User: The target is phosphonoacetate hydrolase: MEDTLPPCPECAGEYTYEMGALMVCPSCAHEWAPTGSAGEDSGVVKLGVVKDAVGNILADGDTVTVVKTLKVKGSPTGIKSGTKVRNIRLVQGVGDHDIDCKVDGIGPMQLKSSVVKKV

The starting nanobody, numbered sequentially like the target, is: QVQLVESGGGLVQAGGSLRLSCAASGSISSIKATGWYRQAPGKQRELVAVIYSGGNTHYADSVEGRSTISSDNAKNTVYLQLSSLKPEDTAVYYCNAARLIVTDDADEYDYWGQGTQVTVSS

A model of the two together, with the target as the first chain:
Amino acid sequence: MEDTLPPCPECAGEYTYEMGALMVCPSCAHEWAPTGSAGEDSGVVKLGVVKDAVGNILADGDTVTVVKTLKVKGSPTGIKSGTKVRNIRLVQGVGDHDIDCKVDGIGPMQLKSSVVKKV
Amino acid sequence: QVQLVESGGGLVQAGGSLRLSCAASGSISSIKATGWYRQAPGKQRELVAVIYSGGNTHYADSVEGRSTISSDNAKNTVYLQLSSLKPEDTAVYYCNAARLIVTDDADEYDYWGQGTQVTVSS
């Protein structure tokens, strides 16, 4: 039995309900996937389970490696396969999950969860 | 929804200098890299210089030592200073703003300006 259902992230409505695997807010018709944890800092996008390229569950603070060499705008070397990226933060990206991170030589950027593997 | 406006192009004598400006507006907080690219007639578009939000820069070999990319965050503007200009630098120069959301396809999630012509006379 689940605890109380989360309020709508768009309008903070409390009449949310489950429809299949999604939460639905009847007030604003917003639909989202519930996260496994809540109560993070305001302004942080709450995410469901985020999996790396091979199905491992990712969390904030994890260390990952890049599974193949990736091109980065303006960089001649990009990010080499096997590059270690520490202290990641999970964010909701366009259509897919993003990993907020810093990469040496480039700085702040985002990687898709599909191109990393948890260490 | 990012708009980029280039300025500063024009005709300049060989050996001269020019400063290009790229002013950004809209949802600019998502931009992690701003760069300059150029395309000469009959050639592919090529990188000139890029500045990342963390302050790191990279320059193409063809302009290294003769160019400086910098940003003024208060004005949301990135500058490219070119000096010791050669006729080979003649091209349309384009500003590019990238979100650096890197996946298998690497080149999504960026914005381009319309370009500014730089012509270097001999």

Model: Every structure and outcome here reflects a computational prediction of the interface, and none is a laboratory measurement.

User: What does V50R/N56F/R99W/D110E do? In CDR2, Val50 touches target Gly74 and Asn56 hydrogen-bonds to the target's Gly105 backbone. In CDR3, Arg99 grazes target Val94 and Asp110 forms a salt bridge with target Lys73.

Model: Predicted affinity decreases sharply, so the starting design remains the reference. No reliable pose emerges. Arg50 may crowd target Gly74, but any of these mutations could be responsible.

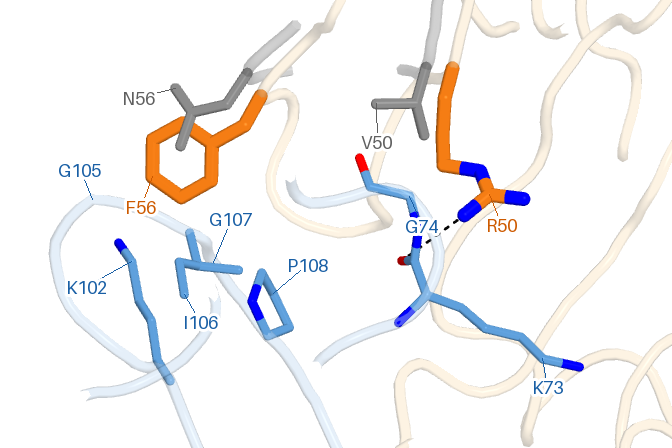
N56F and V50R near target Lys73, Gly74 and Gly105, with old side chains gray, new ones orange and target residues blue. Here and below, any dashes link polar atoms that lie close in one sampled model; the text follows the consensus of the predictions, so the two can differ.

User: And Y52F? Tyr52 in CDR2 hydrogen-bonds to the backbone of target Lys73 and Ser75 and rests against Ile106.

Model: It is predicted to be neutral and is not kept. Phe52 loses the hydrogen bonds but contacts target Val72 and Ile106, so nonpolar packing may compensate for the missing hydroxyl.

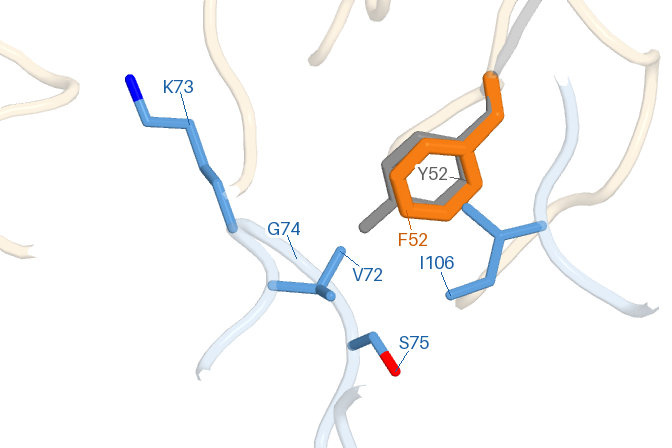
Y52F beside target Val72, Lys73, Ser75 and Ile106.

User: What about T103V? Thr103 in CDR3 lies against target Lys112.

Model: Predicted affinity is essentially unchanged, and the reference stands. Val103 lies along target Lys71, Val72 and Lys73, with a backbone hydrogen bond to Lys71. Binder Asp105 gains target His97 while binder Val102 loses target Leu111, which suggests an even trade.

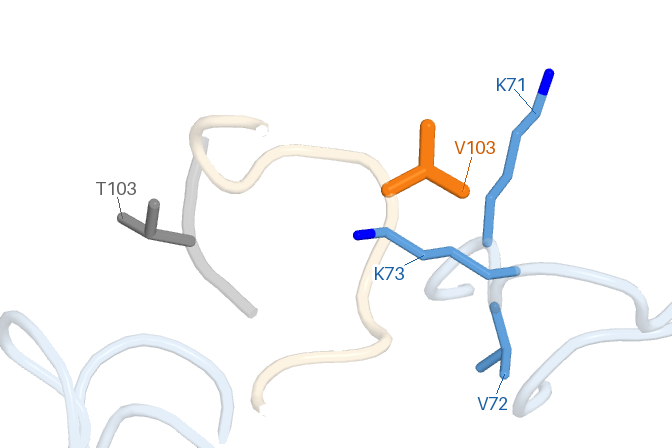
T103V with target Lys71, Val72 and Lys73.

User: How does A33L/H58N/R99F/T103V fare? Ala33 in CDR1 has no stable contact, and His58 in CDR2 touches target Pro76. Arg99 and Thr103 are by target Val94 and Lys112, respectively.

Model: This mutant ranks better and becomes the reference. In a shifted pose, Leu33 meets target Lys73, Asn58 hydrogen-bonds to the target's Gly74 backbone, Phe99 covers target Val94, and Val103 again follows target Lys71 to Lys73. The added nonpolar contact plausibly helps, though no single mutation can be credited, and T103V alone is neutral.

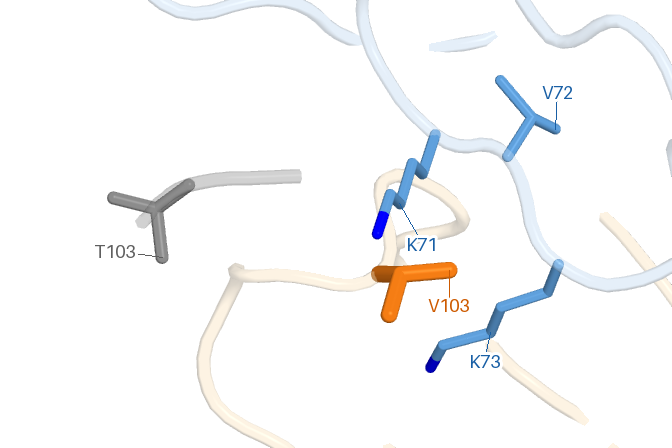
T103V in the combined mutant, beside target Lys71, Val72 and Lys73.

User: What happens with K32F/L33R/N58Y/D105Y? Lys32 in CDR1 touches target Pro108 and Met109, Leu33 touches target Lys73, Asn58 bonds to target Gly74, and Asp105 in CDR3 hydrogen-bonds to target His97.

Model: The combination is predicted to be strongly deleterious and is dropped. Its placement is too uncertain to show contacts. Arg33 might repel target Lys73, but that is only one possible cause.

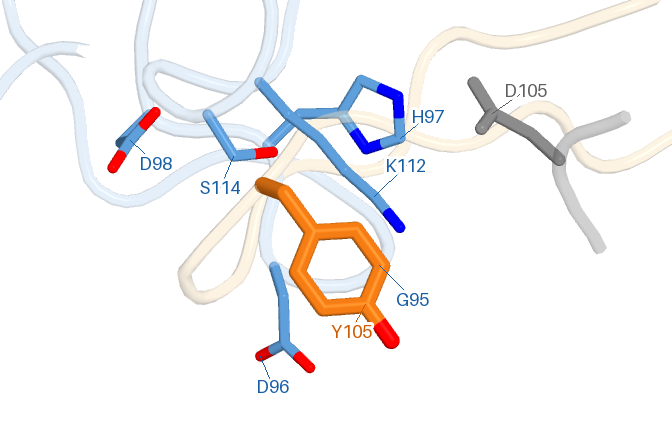
D105Y near target Asp96, His97 and Lys112.

User: And N58T/L100F/I101D/V102L? Asn58 bonds to target Gly74. In CDR3, Leu100 touches target Val94 and His97, Ile101 touches target Val72 and Met109, and both make backbone hydrogen bonds to target Lys73. Val102 contacts target Leu70.

Model: These are expected to reduce affinity greatly, so the reference holds. Again no dependable pose appears. Placing a charged Asp101 among nonpolar side chains could be costly, although it is not tested separately.

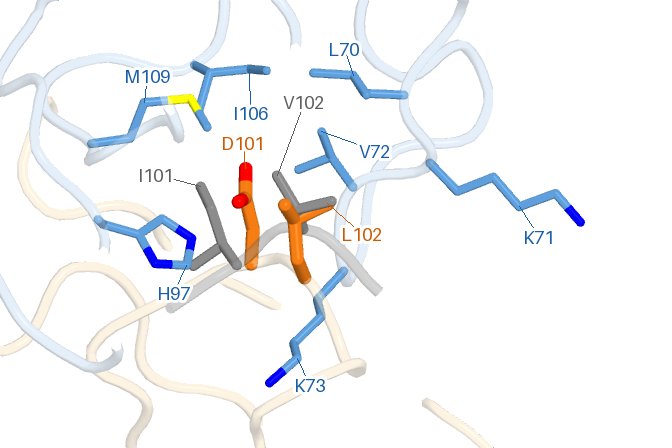
I101D and V102L near target Leu70, Val72 and Met109.

User: What if V102L comes alone, changing only the valine that touches target Leu70?

Model: It ranks worse and is set aside. Leu102 keeps target Leu70 and adds Met109, while binder Ile101 gains target Ile106. These extra contacts do not explain the decline; perhaps leucine's shape fits this spot poorly.

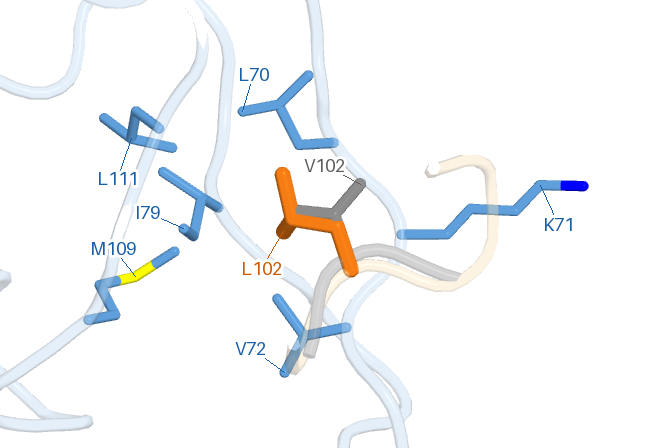
V102L beside target Leu70, Met109 and Leu111.

User: How about L33Q/Y52F/L100Y/I101V? Leu33 touches target Lys73, and Tyr52 bonds to the backbone of target Lys73 and Ser75. Leu100 contacts target Val94 and His97, and Ile101 contacts target Val72 and Met109.

Model: Predicted affinity decreases steeply, and none is retained. Gln33 adds a hydrogen bond to the target's Lys73 backbone, Phe52 trades its hydrogen bonds for target Val72, Tyr100 also reaches target Gln110, and Val101 keeps the same partners. The contacts offer no clear explanation for so large a drop.

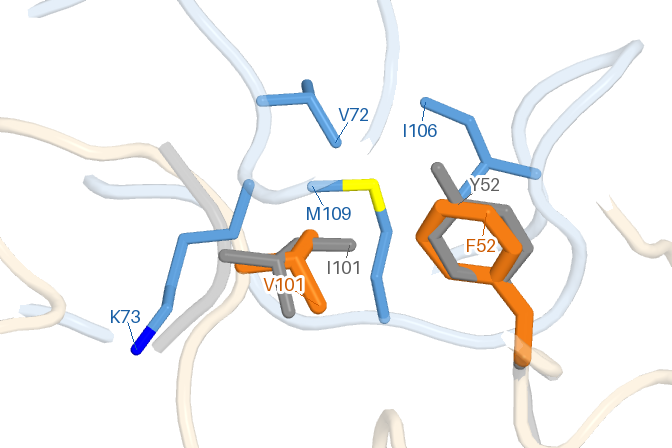
I101V and Y52F with target Val72, Lys73, Ile106 and Met109.

User: What does D105Y do by itself? Asp105 sits against target His97 and hydrogen-bonds to it.

Model: It is predicted to boost binding, making this mutant the reference. Tyr105 has no consistent target contact, but the pose shifts. Binder Ser27 meets target Cys28, framework Tyr37 hydrogen-bonds to target Lys73, and binder Gly54 pairs with the target's Ile106 backbone. Some contacts go, including binder Leu100 with target His97. The benefit probably comes indirectly, through the rearrangement.

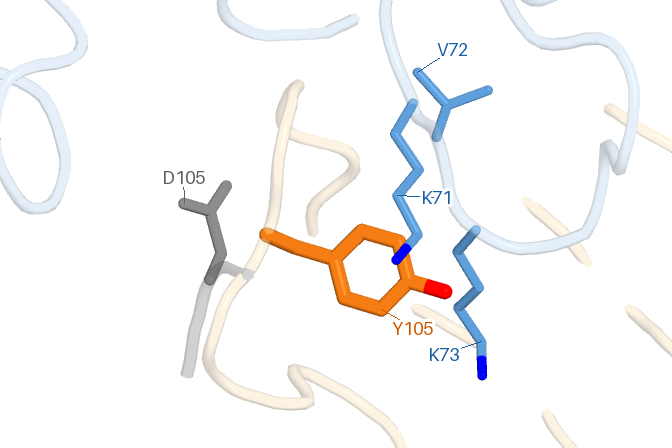
D105Y with target Lys71, Val72 and Lys73.

User: And V102L on this background? Val102 now touches target His97 and Gln110.

Model: Here predicted affinity increases, and the mutation joins the reference. Leu102 keeps those partners and reaches target Val94. Binder Tyr105 also gains target Val94, and binder Asp104 gains a salt bridge to target Lys68 and a backbone hydrogen bond to Lys112, although binder Val103 loses its backbone bond to target Gln110. Leucine's length apparently suits this site better than the earlier one by target Leu70, so a mutation's value can depend on the pose.

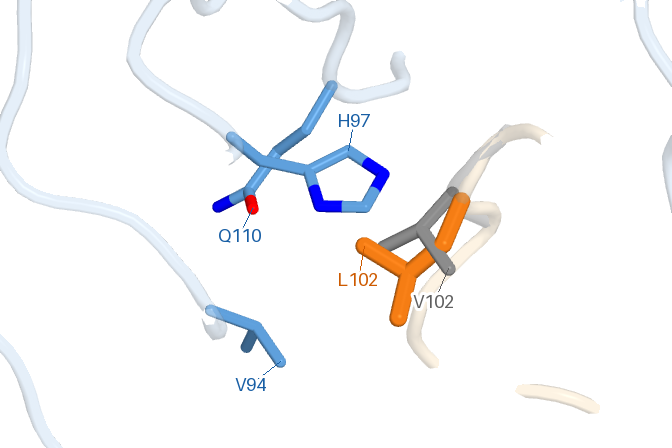
V102L beside target Val94, His97 and Gln110.

User: What about S30Y/V50H/G54T/L102T? Ser30 in CDR1 touches target Ser27 and Cys28, hydrogen-bonding to the former's backbone. Val50 contacts target Gly74, Gly54 pairs with target Ile106, and Leu102 spans target Val94, His97 and Gln110.

Model: The mutant ranks far worse and is discarded. The pose moves, with Tyr30 against target Leu22 and Glu31, His50 still on target Gly74, and Thr54 bonded to the target's Gly105 backbone. Thr102 retains only target His97, and binder Gly55 and Asn56 lose their backbone pairing with target Gly105. Reduced packing and a disturbed CDR2 may both contribute.

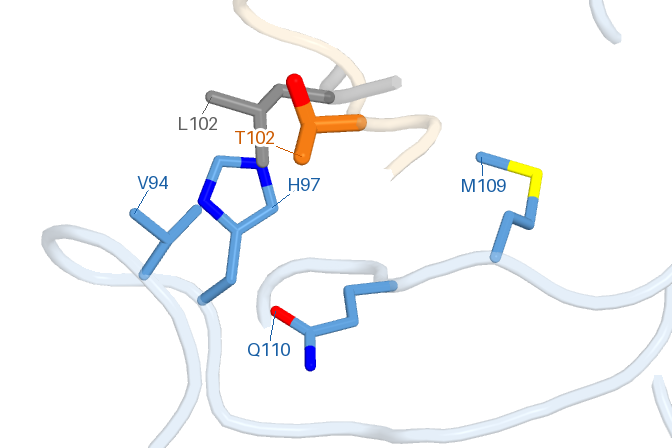
L102T near target Val94, His97 and Gln110.

User: How does D104L compare? Asp104 in CDR3 forms a salt bridge with target Lys68, touches Leu70, and hydrogen-bonds to Lys112 and the Lys71 backbone.

Model: It is predicted to diminish binding severely, so Asp104 stays. Leu104 makes no lasting contact, and the pose shifts, separating binder Gly54 and Gly55 from their target backbone partners. Leucine has neither charge nor a side-chain hydrogen-bond acceptor, so this lysine-rich patch likely stops anchoring the loop.

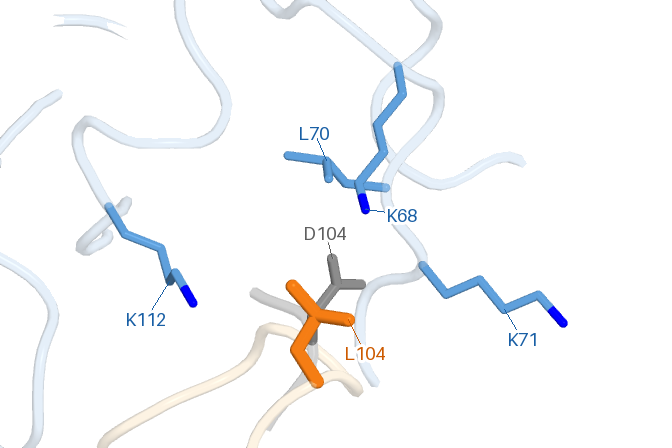
D104L with target Lys68, Leu70, Lys71 and Lys112.

User: And D104Q, putting a polar amide in place of the aspartate that pairs with target Lys68?

Model: That too is predicted to be strongly deleterious and is not adopted. Gln104 only brushes target Lys68 and Leu70, and the same CDR2 backbone bonds disappear. Polarity alone seems insufficient; the site probably needs aspartate's charge, its short reach, or both.

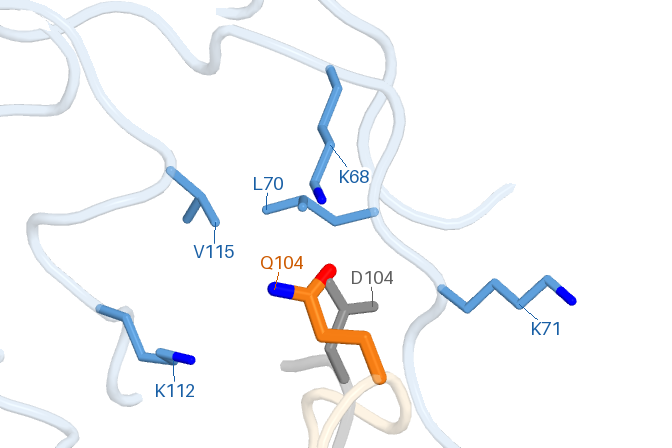
D104Q with target Lys68, Leu70, Lys71 and Lys112.

User: What does I101N do? Ile101 rests on target Met109 and pairs with the Gln110 backbone.

Model: It is expected to reduce affinity substantially, leaving the reference unchanged. Asn101 still touches target Met109 but loses the backbone pairing, and binder Leu100 and Val103 lose target Gln110 and Lys112, respectively. A new salt bridge from binder Asp107 to target Lys73 does not compensate. Isoleucine likely suits both the nonpolar methionine and an extended backbone better than asparagine does.

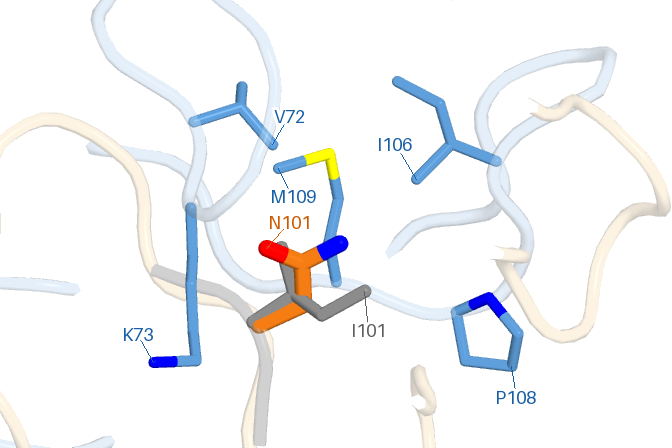
I101N near target Val72, Ile106 and Met109.

User: And S30F? Ser30 bonds to the target's Ser27 backbone and touches Cys28.

Model: It ranks worse, so serine is kept. Phe30 contacts target Ala29 and Glu31 instead, without the hydrogen bond. Like Tyr30, it may be too bulky for serine's place.

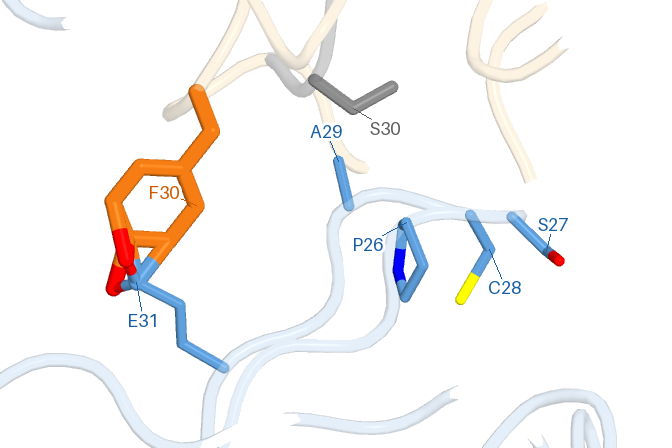
S30F beside target Ser27, Cys28, Ala29 and Glu31.

User: Which design is best overall?

Model: The one carrying A33L/H58N/R99F/V102L/T103V/D105Y, which ranks far better than the start and has a confidently predicted interface: QVQLVESGGGLVQAGGSLRLSCAASGSISSIKLTGWYRQAPGKQRELVAVIYSGGNTNYADSVEGRSTISSDNAKNTVYLQLSSLKPEDTAVYYCNAAFLILVDYADEYDYWGQGTQVTVSS

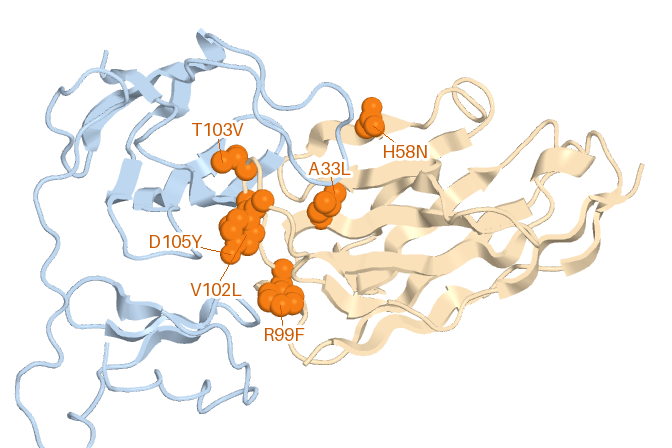
The final complex, with the target pale blue, the binder pale orange and the mutated side chains as orange spheres.

User: What does this target want from a binder?

Model: The predictions favor a largely hydrophobic CDR3 with an acidic anchor. Ile101 lies on target Met109 and pairs with the Gln110 backbone. Leu100, Leu102 and Tyr105 gather around target Val94, Phe99 meets target Tyr15, and Val103 contacts target Leu70 and Leu111. Asp104 provides the anchor at target Lys68 and Lys71.

Target Lys73 is another hub, with binder Leu33 alongside it, Tyr37 and Asn96 hydrogen-bonding to it, and Glu108 and Asp110 matching its charge. In CDR2, Gly54 to Asn56 follow the backbone of target Gly105 and Ile106, Asn58 bonds to target Gly74, and position 52 accepts either tyrosine or phenylalanine, at least in the starting pose. In CDR1, small, polar Ser30 suits target Ser27.

The predictions argue against uncharged replacements for binder Asp104, a polar residue at 101 and an aromatic ring at 30. They favor leucine at 102 only once the loop places it by target Val94 and His97.